# Edits to a minibinder against a sensor histidine kinase

The target was a sensor histidine kinase from *Acidipropionibacterium jensenii*.

Target sequence: MVGLRDAVSQVRALAEGGAPPVLVTDGLGAALAHLVRPLDVVTQTRLPERRHSAEVEETAFFVASEAIANAVKHAGADHIEIAVEETGSVLTVIVTDDGVGGADLRLGTGLRGITERVAAFGGLLVVREARPRGTVVEASLPCG

Starting binder sequence: MVKRVELEDDLLYIYFKDGSVITYQIVKTEDGKYVFRVVGVIEGEEDVEELMARIRLRYNPEKNEVTYEEL

The two are predicted to dock like this:
């Protein structure tokens, strides 16, 4: 059984290695399913409803990968949820965990990397506490 | 109400005493002026929109420096 530390390493290695072939071939939902398959603690609650441009899908995949890695790394989380939603011309990736809170993310290399990638794409990153505990990472990406 | 400020490249991090962090990107517009675009928010105890309204930011592009006033 792959431990949580090993799972975090695998997620970061995939994200740093660029877009997996399944993302290009089958889209964001399939890529996320492939990413989380070895991770028992992750559930996808909403899937992307359509294909988007390669840049949108790659950015969304990167955000989800890093947010999951951060949740696993910080957590003791029993559960992580991923939702991908689209409203208007904005695609939103939401990663929620039920671990210990810790929103001092200015020093975390993963969330700093997410912020930089989202900023370069013209989006917005919001981090807030989940109730009753945990963290929500929400990235909004222009997709129109 | 501001705890500290960090500028790295074109990203400005403003840390507020309530635990909030607002990240701005300094963007050069088509007419050559600079604006601050919100690109990140870590929510603390206070309303982020109210915190933003109580701070005025200025950017000096020649020195790559940011100054601020609390209103």
């Amino acid at each position: 059984m792959v431990g949580l530390r090993d799972a975090v390493s695998q997620v970061r290695a995939l994200a740093e290695g660029g877009a997996p072939p399944v993302l290009v071939t089958d889209g964001l939902g399939a890529a996320l399913a492939h990413l989380v398959r070895p991770l028992d603690v992750v559930t996808q609650t909403r899937l992307p409803e359509r294909r988007h441009s390669a840049e949108v899908e790659e950015t969304a995949f990167f955000v989800a990968s890093e947010a999951i890695a951060n949740a696993v790394k910080h957590a003791g989380a029993d559960h992580i949820e991923i939702a991908v939603e689209e409203t208007g011309s904005v695609l939103t990736v939401i990663v929620t965990d039920d671990g210990v809170g810790g929103a001092d993310l200015r020093l975390g290399t993963g969330l700093r990397g997410i912020t930089e990638r989202v900023a370069a794409f013209g989006g917005l990153l919001v981090v807030r506490e989940a109730r009753p505990r945990g963290t929500v990472v929400e990235a909004s990406l222009p997709c129109g | 109400m501001v705890k500290r400020v960090e500028l790295e490249d074109d990203l400005l991090y403003i840390y507020f005493k309530d635990g909030s962090v607002i990240t701005y990107q300094i963007v050069k517009t088509e007419d050559g002026k600079y604006v601050f675009r919100v690109v990140g928010v870590i929510e603390g105890e206070e309303d982020v929109e109210e915190l933003m309204a109580r701070i005025r930011l200025r950017y000096n592009p020649e020195k790559n420096e940011v100054t601020y006033e609390e209103l």

All structures and changes in binding described here were predicted by computation, and none was measured.

## Step 1: p.Tyr13Phe and p.Gln25His

In the binder, Tyr13 on strand 2 lay against target Arg112, while Gln25 on strand 3 grazed target Ala119. The predicted effect of editing both was neutral, and the starting design remained the incumbent. Phe13 and His25 kept those contacts, suggesting that the tyrosine hydroxyl contributed little.

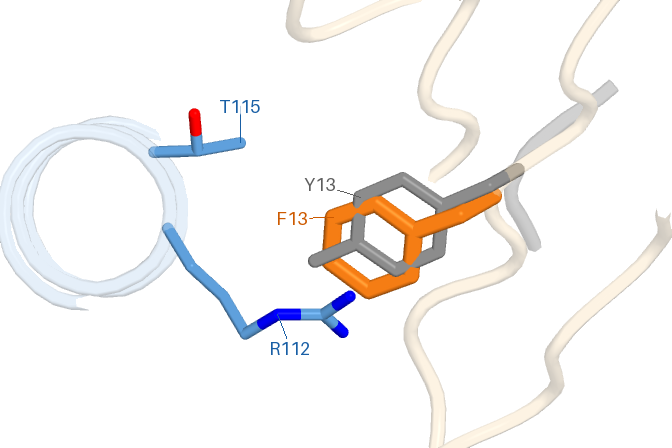
The p.Tyr13Phe edit, with the old side chain in gray, the new in orange, and target Arg112 and Thr115 in blue. In every panel, a dashed line is a polar contact in that particular model; the text goes by what most predictions agree on, which may be fewer bonds.

## Step 2: p.Ile55Val

Binder Ile55, on strand 5, had no stable contact with the target. Shortening it left predicted binding essentially unchanged, and the incumbent stood. Valine also stayed off the interface.

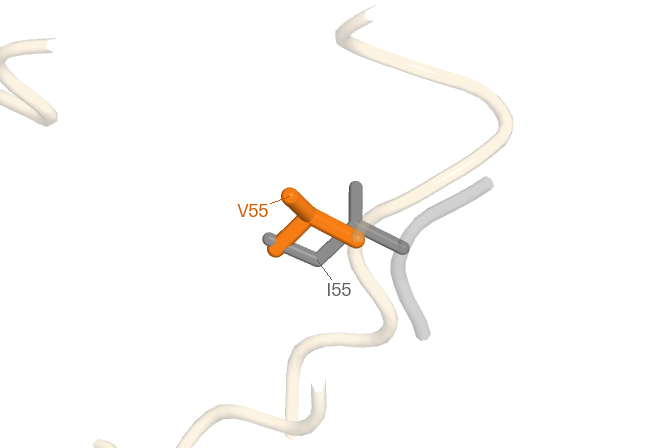
The p.Ile55Val site, with no target residue close enough to draw.

## Step 3: p.Asp10Asn

Asp10, in a binder loop, made no lasting target contact. Its replacement had a positive predicted effect and entered the incumbent. Asn10 made none either, so contacts did not explain the gain, although removing a negative charge may have helped.

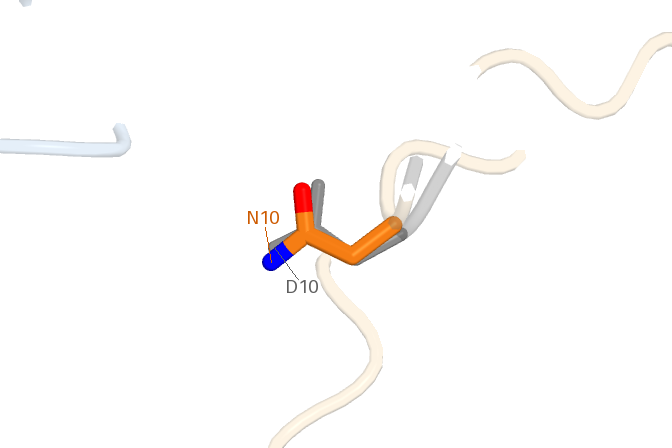
The p.Asp10Asn site, with no target residue in drawing range.

## Step 4: p.Gly40Met

On binder strand 4, Gly40 only brushed target Leu124 and Leu125. The predicted effect was positive, and methionine was carried forward. It nestled against target Thr115 and Leu125, probably filling a largely nonpolar space that glycine had left empty.

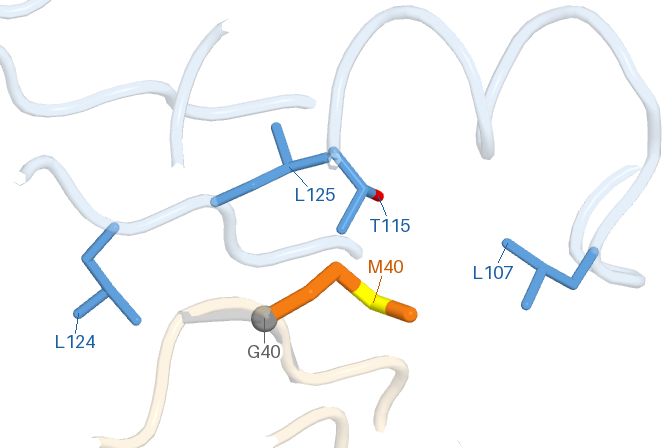
The p.Gly40Met edit among target Leu107, Thr115, Leu124 and Leu125.

## Step 5: p.Val39Ser

The neighboring binder residue, Val39, rested on target Ala119 and shared a backbone hydrogen bond with target Leu125. Serine had a strongly negative predicted effect and was discarded. Both contacts persisted, but binder Tyr13 lost its contact with target Leu107. A small polar side chain probably covered this surface less well than valine.

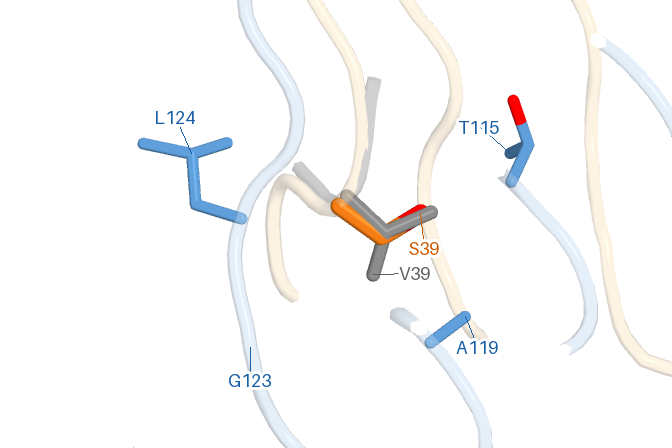
The p.Val39Ser edit beside target Thr115, Ala119, Gly123 and Leu124.

## Step 6: p.Leu12Val and p.Tyr15Phe

On binder strand 2, Leu12 had no consistent target partner, whereas Tyr15 touched target Leu107 and hydrogen-bonded to target Arg112. Together the edits had a positive predicted effect, and both joined the incumbent. Val12 stayed off the interface, and Phe15 kept the leucine contact without the hydrogen bond. A fully nonpolar ring may have suited that leucine, but neither edit was tested alone.

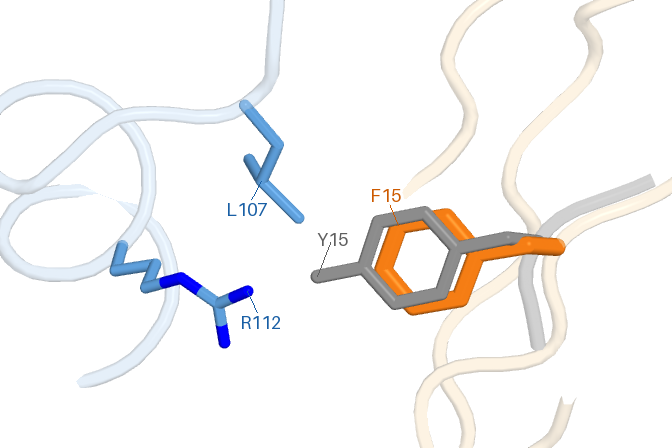
The p.Tyr15Phe edit with target Leu107 and Arg112.

## Step 7: p.Met40Phe

The incumbent's Met40 contacted target Leu107, Thr115 and Leu125. With phenylalanine the predicted effect was sharply negative, so methionine stayed. The variant could not be placed reliably on the target, perhaps because a rigid ring did not fit where a flexible chain had.

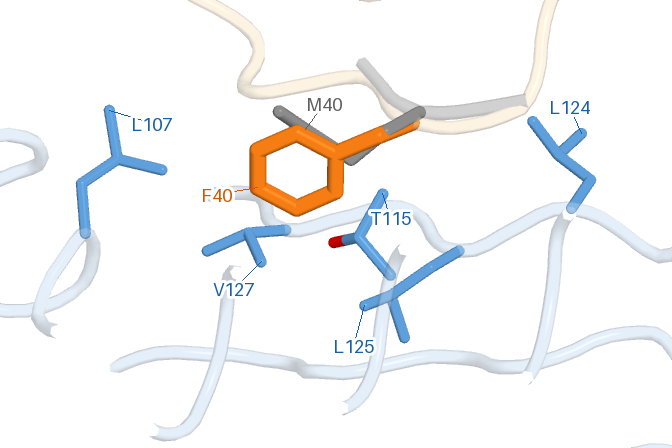
The p.Met40Phe edit with target Leu107, Thr115, Leu124, Leu125 and Val127.

## Step 8: p.Glu8Ser

Glu8, on binder strand 1, formed a salt bridge with target Arg112 but also sat near the like-charged target Glu116. The edit was neutral in the prediction and was not retained. Ser8 had no persistent target contact, and binder Tyr13 no longer leaned on Arg112. Lost attraction and relieved repulsion may have cancelled.

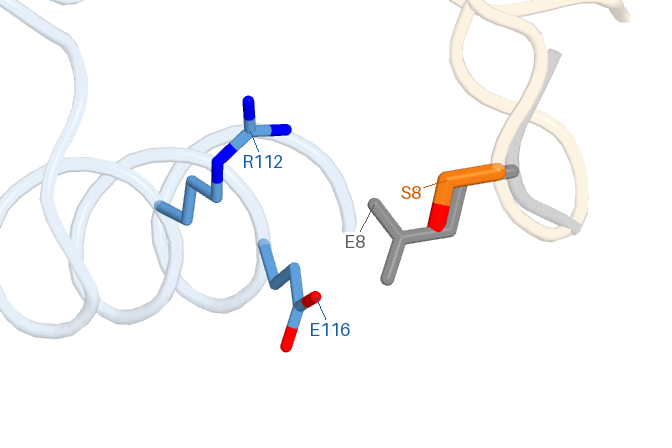
The p.Glu8Ser edit near target Arg112 and Glu116.

## Step 9: p.Asn60Asp

Binder Asn60, on strand 5, lacked a regular target partner. No appreciable effect was predicted, and the incumbent was kept. Aspartate found no partner either, which probably made its charge unimportant.

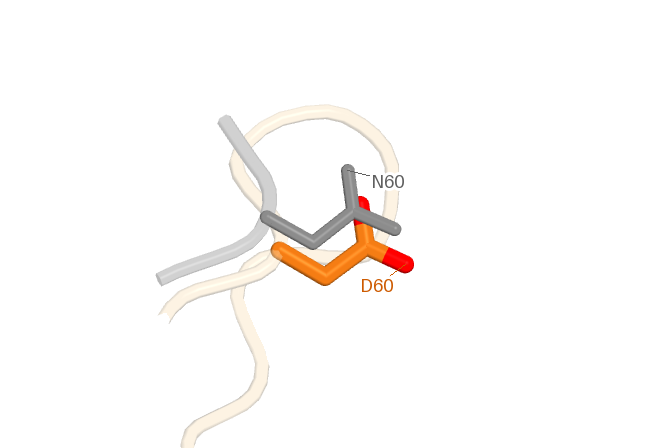
The p.Asn60Asp site, too far from the target for any of its residues to appear.

## Step 10: p.Tyr13Trp

Binder Tyr13 now lay against target Leu107 and Arg112. A large negative effect was predicted for tryptophan, which was dropped. Trp13 touched target Arg112 and Thr115 but not Leu107, suggesting that the larger ring could not sit as tyrosine had.

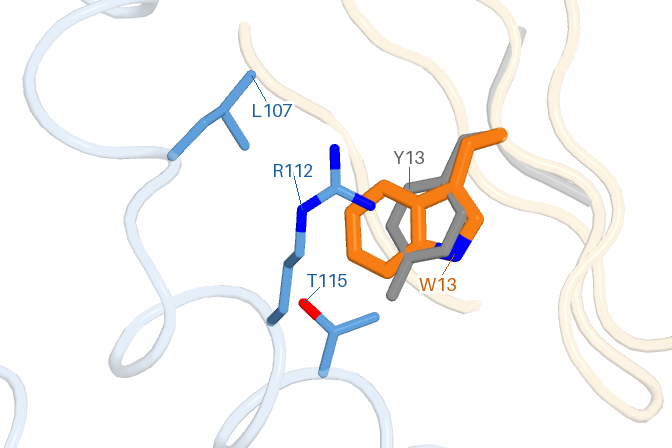
The p.Tyr13Trp edit with target Leu107, Arg112 and Thr115.

## Step 11: p.Val39Trp

Binder Val39 still covered target Ala119 and paired with the backbone of target Leu125. The predicted effect of tryptophan was strongly negative, and valine remained. No dependable binding pose emerged, possibly because the bulky side chain held the paired strands apart.

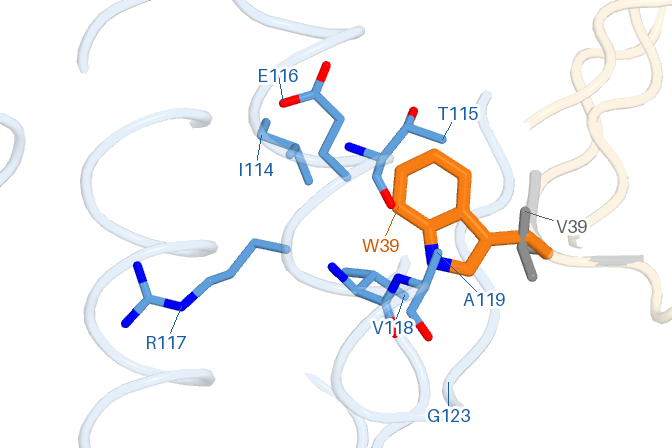
The p.Val39Trp variant laid onto the earlier design's pose, with target residues including Thr115, Val118, Ala119 and Gly123.

## Step 12: p.Glu46Asp

Glu46 occupied a binder loop with no sustained target contact. Its predicted effect being neutral, the edit was left out. Aspartate preserved the charge and likewise did not engage the target.

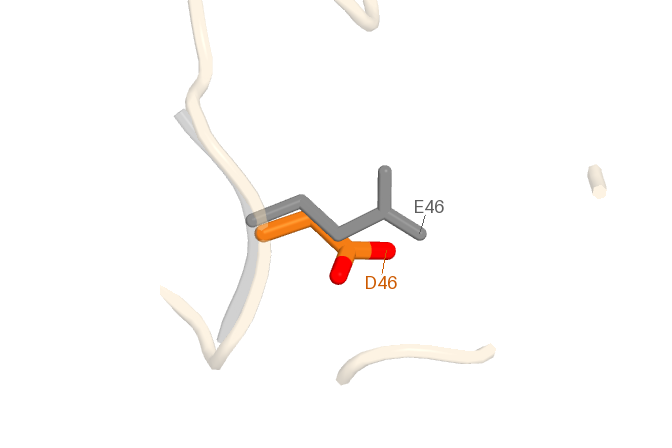
The p.Glu46Asp site, with no target residue near enough to show.

## Step 13: p.Leu11Ile and p.Ile42Val

Leu11, on binder strand 2, leaned on target Glu116, and Ile42, on strand 4, met target Leu107 and Val127. The pair had a markedly negative predicted effect and was rejected. Ile11 only skimmed target Ala119, Val42 retained just Val127, and binder Gln25 lost its hydrogen bond to the Ala119 backbone. Altered branching at position 11, shorter reach at position 42, or both could have been responsible.

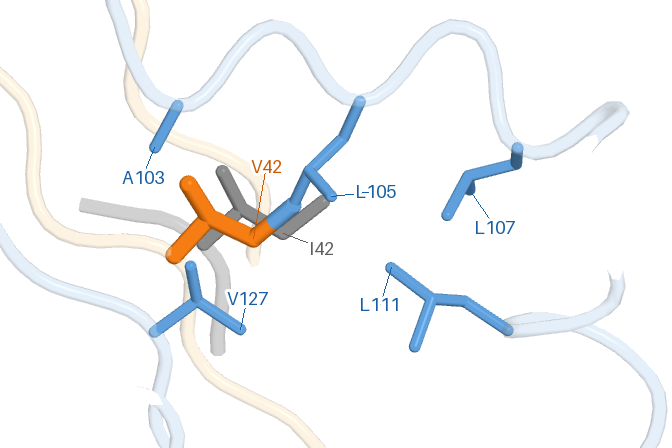
The p.Ile42Val edit among target Ala103, Leu105, Leu107, Leu111 and Val127.

## Step 14: p.Thr23Ile

Thr23, on binder strand 3, sat against Thr115 in a target helix. Isoleucine gave a strongly negative predicted effect, leaving the incumbent in place. The variant's position on the target was uncertain, and the larger side chain may have crowded the helix.

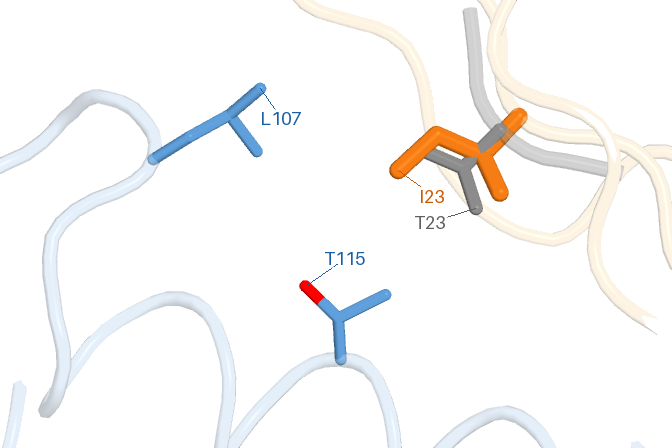
The p.Thr23Ile edit beside target Leu107 and Thr115.

## Step 15: p.Gln25Phe

Binder Gln25 rested on target Ala119 and hydrogen-bonded to its backbone. The predicted effect was large and negative, and the edit was not kept. The complex could not be modelled with confidence, perhaps because a large nonpolar ring fitted poorly so near the target backbone.

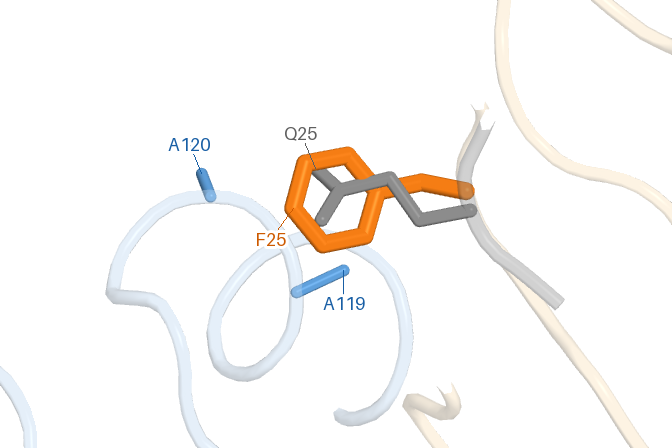
The p.Gln25Phe variant laid onto the earlier design's pose, near target Ala119 and Ala120.

## Step 16: p.Thr23Gly

This edit removed the side chain of binder Thr23, which contacted target Thr115. A positive effect was predicted, and the variant became the incumbent. Gly23 had no stable target contact, binder Tyr13 lost touch with target Arg112, and binder Arg37 lost a hydrogen bond to the backbone of target Gly123. These losses did not explain the gain, but taken with the isoleucine result, the outcome suggested that space here was tight.

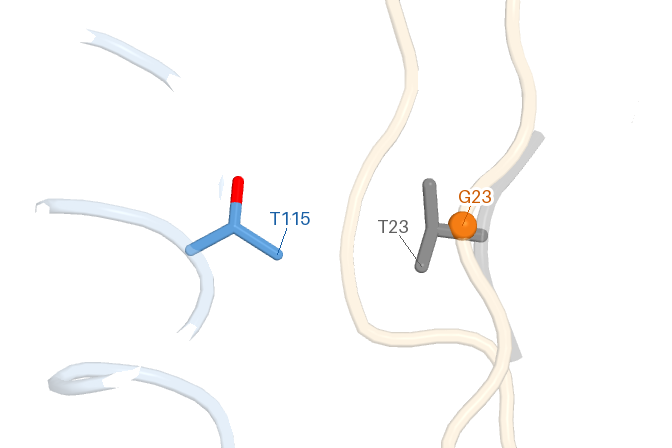
The p.Thr23Gly edit next to target Thr115.

## Step 17: p.Glu50Asp

Glu50, in the binder's helix, did not steadily engage the target. The predicted effect was neutral, and the incumbent stood. Asp50 also stayed off the interface, and binder Ile42 lost a contact with target Leu105 at no evident cost.

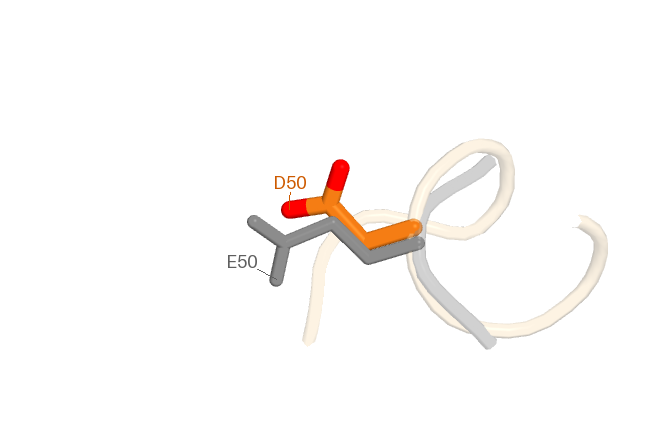
The p.Glu50Asp site, with no target residue within drawing distance.

## Step 18: p.Gln25Val

Binder Gln25 still touched target Ala119 and bonded to its backbone. Valine made little difference to predicted binding and was not adopted. It had no lasting target contact, implying that the hydrogen bond was dispensable and that phenylalanine had more likely suffered from its bulk.

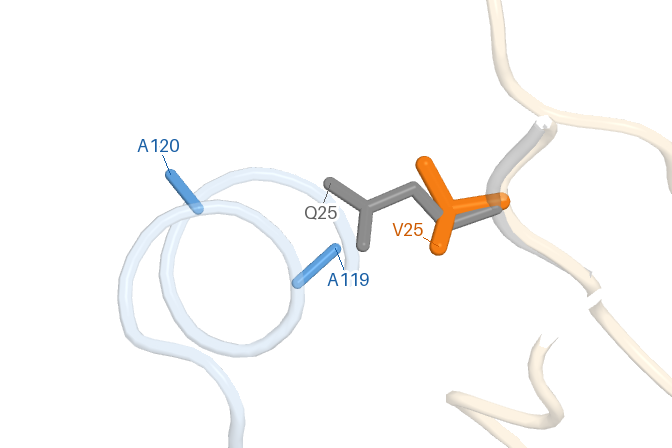
The p.Gln25Val edit near target Ala119 and Ala120.

## Step 19: p.Tyr13Met

In the incumbent, Tyr13 lay across target Leu107 and Thr115. For methionine the predicted effect was strongly negative, so tyrosine stayed. Met13 merely grazed target Arg112. Binder Leu11 shifted from target Glu116 to Thr115, while binder Gln25 and Met40 lost their packing against target Ala119 and Leu107, respectively. The aromatic ring may have helped to hold these surrounding contacts in place.

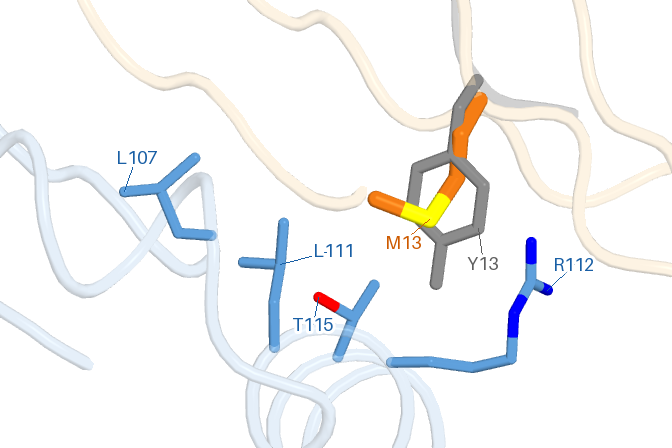
The p.Tyr13Met edit with target Leu107, Leu111, Arg112 and Thr115.

## The design carrying p.Asp10Asn, p.Leu12Val, p.Tyr15Phe, p.Thr23Gly and p.Gly40Met

The incumbent from step 16 was the best design overall. Relative to the start, the combined predicted effect was strongly positive, and the interface was modelled with confidence.

Final binder sequence: MVKRVELEDNLVYIFFKDGSVIGYQIVKTEDGKYVFRVVMVIEGEEDVEELMARIRLRYNPEKNEVTYEEL

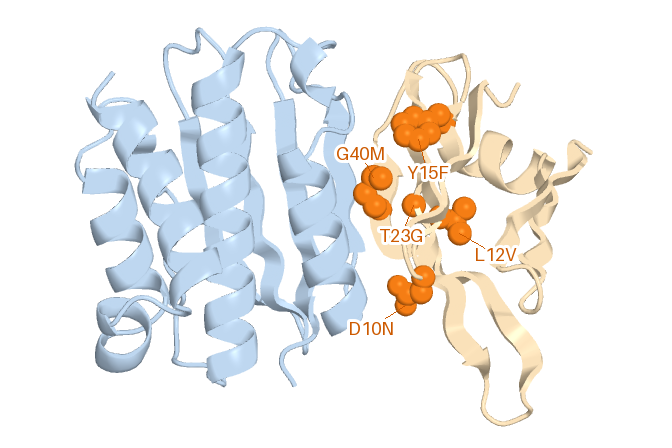
The final complex, with the target in pale blue, the binder in pale orange and side chains that differ from the start as orange spheres.

## What the predictions favored

The modelled interface rested on strand pairing, in which binder Val39, Val41 and Glu43 made backbone hydrogen bonds with target Leu125 and Val127. Alongside, binder Tyr13, Phe15, Met40 and Ile42 clustered around target Leu107, and Val39 covered target Ala119. Binder Glu6 and Glu8 formed salt bridges with target Arg112, although Glu8 was replaceable.

In the binder, the predictions favored closely sized, mostly nonpolar side chains: valine at 39, flexible methionine at 40, and a single aromatic ring at 13 and 15. Glycine was preferred at 23, as was asparagine at 10, for unclear reasons. Leu11 and Ile42 were best retained, though they were only edited together.

The predictions argued against added bulk at binder positions 13, 23, 25 and 39, a rigid ring at 40, a small polar residue at 39, and loss of the ring at 13. Overall, side-chain fit appeared to matter more than any individual side-chain hydrogen bond or salt bridge that was tested.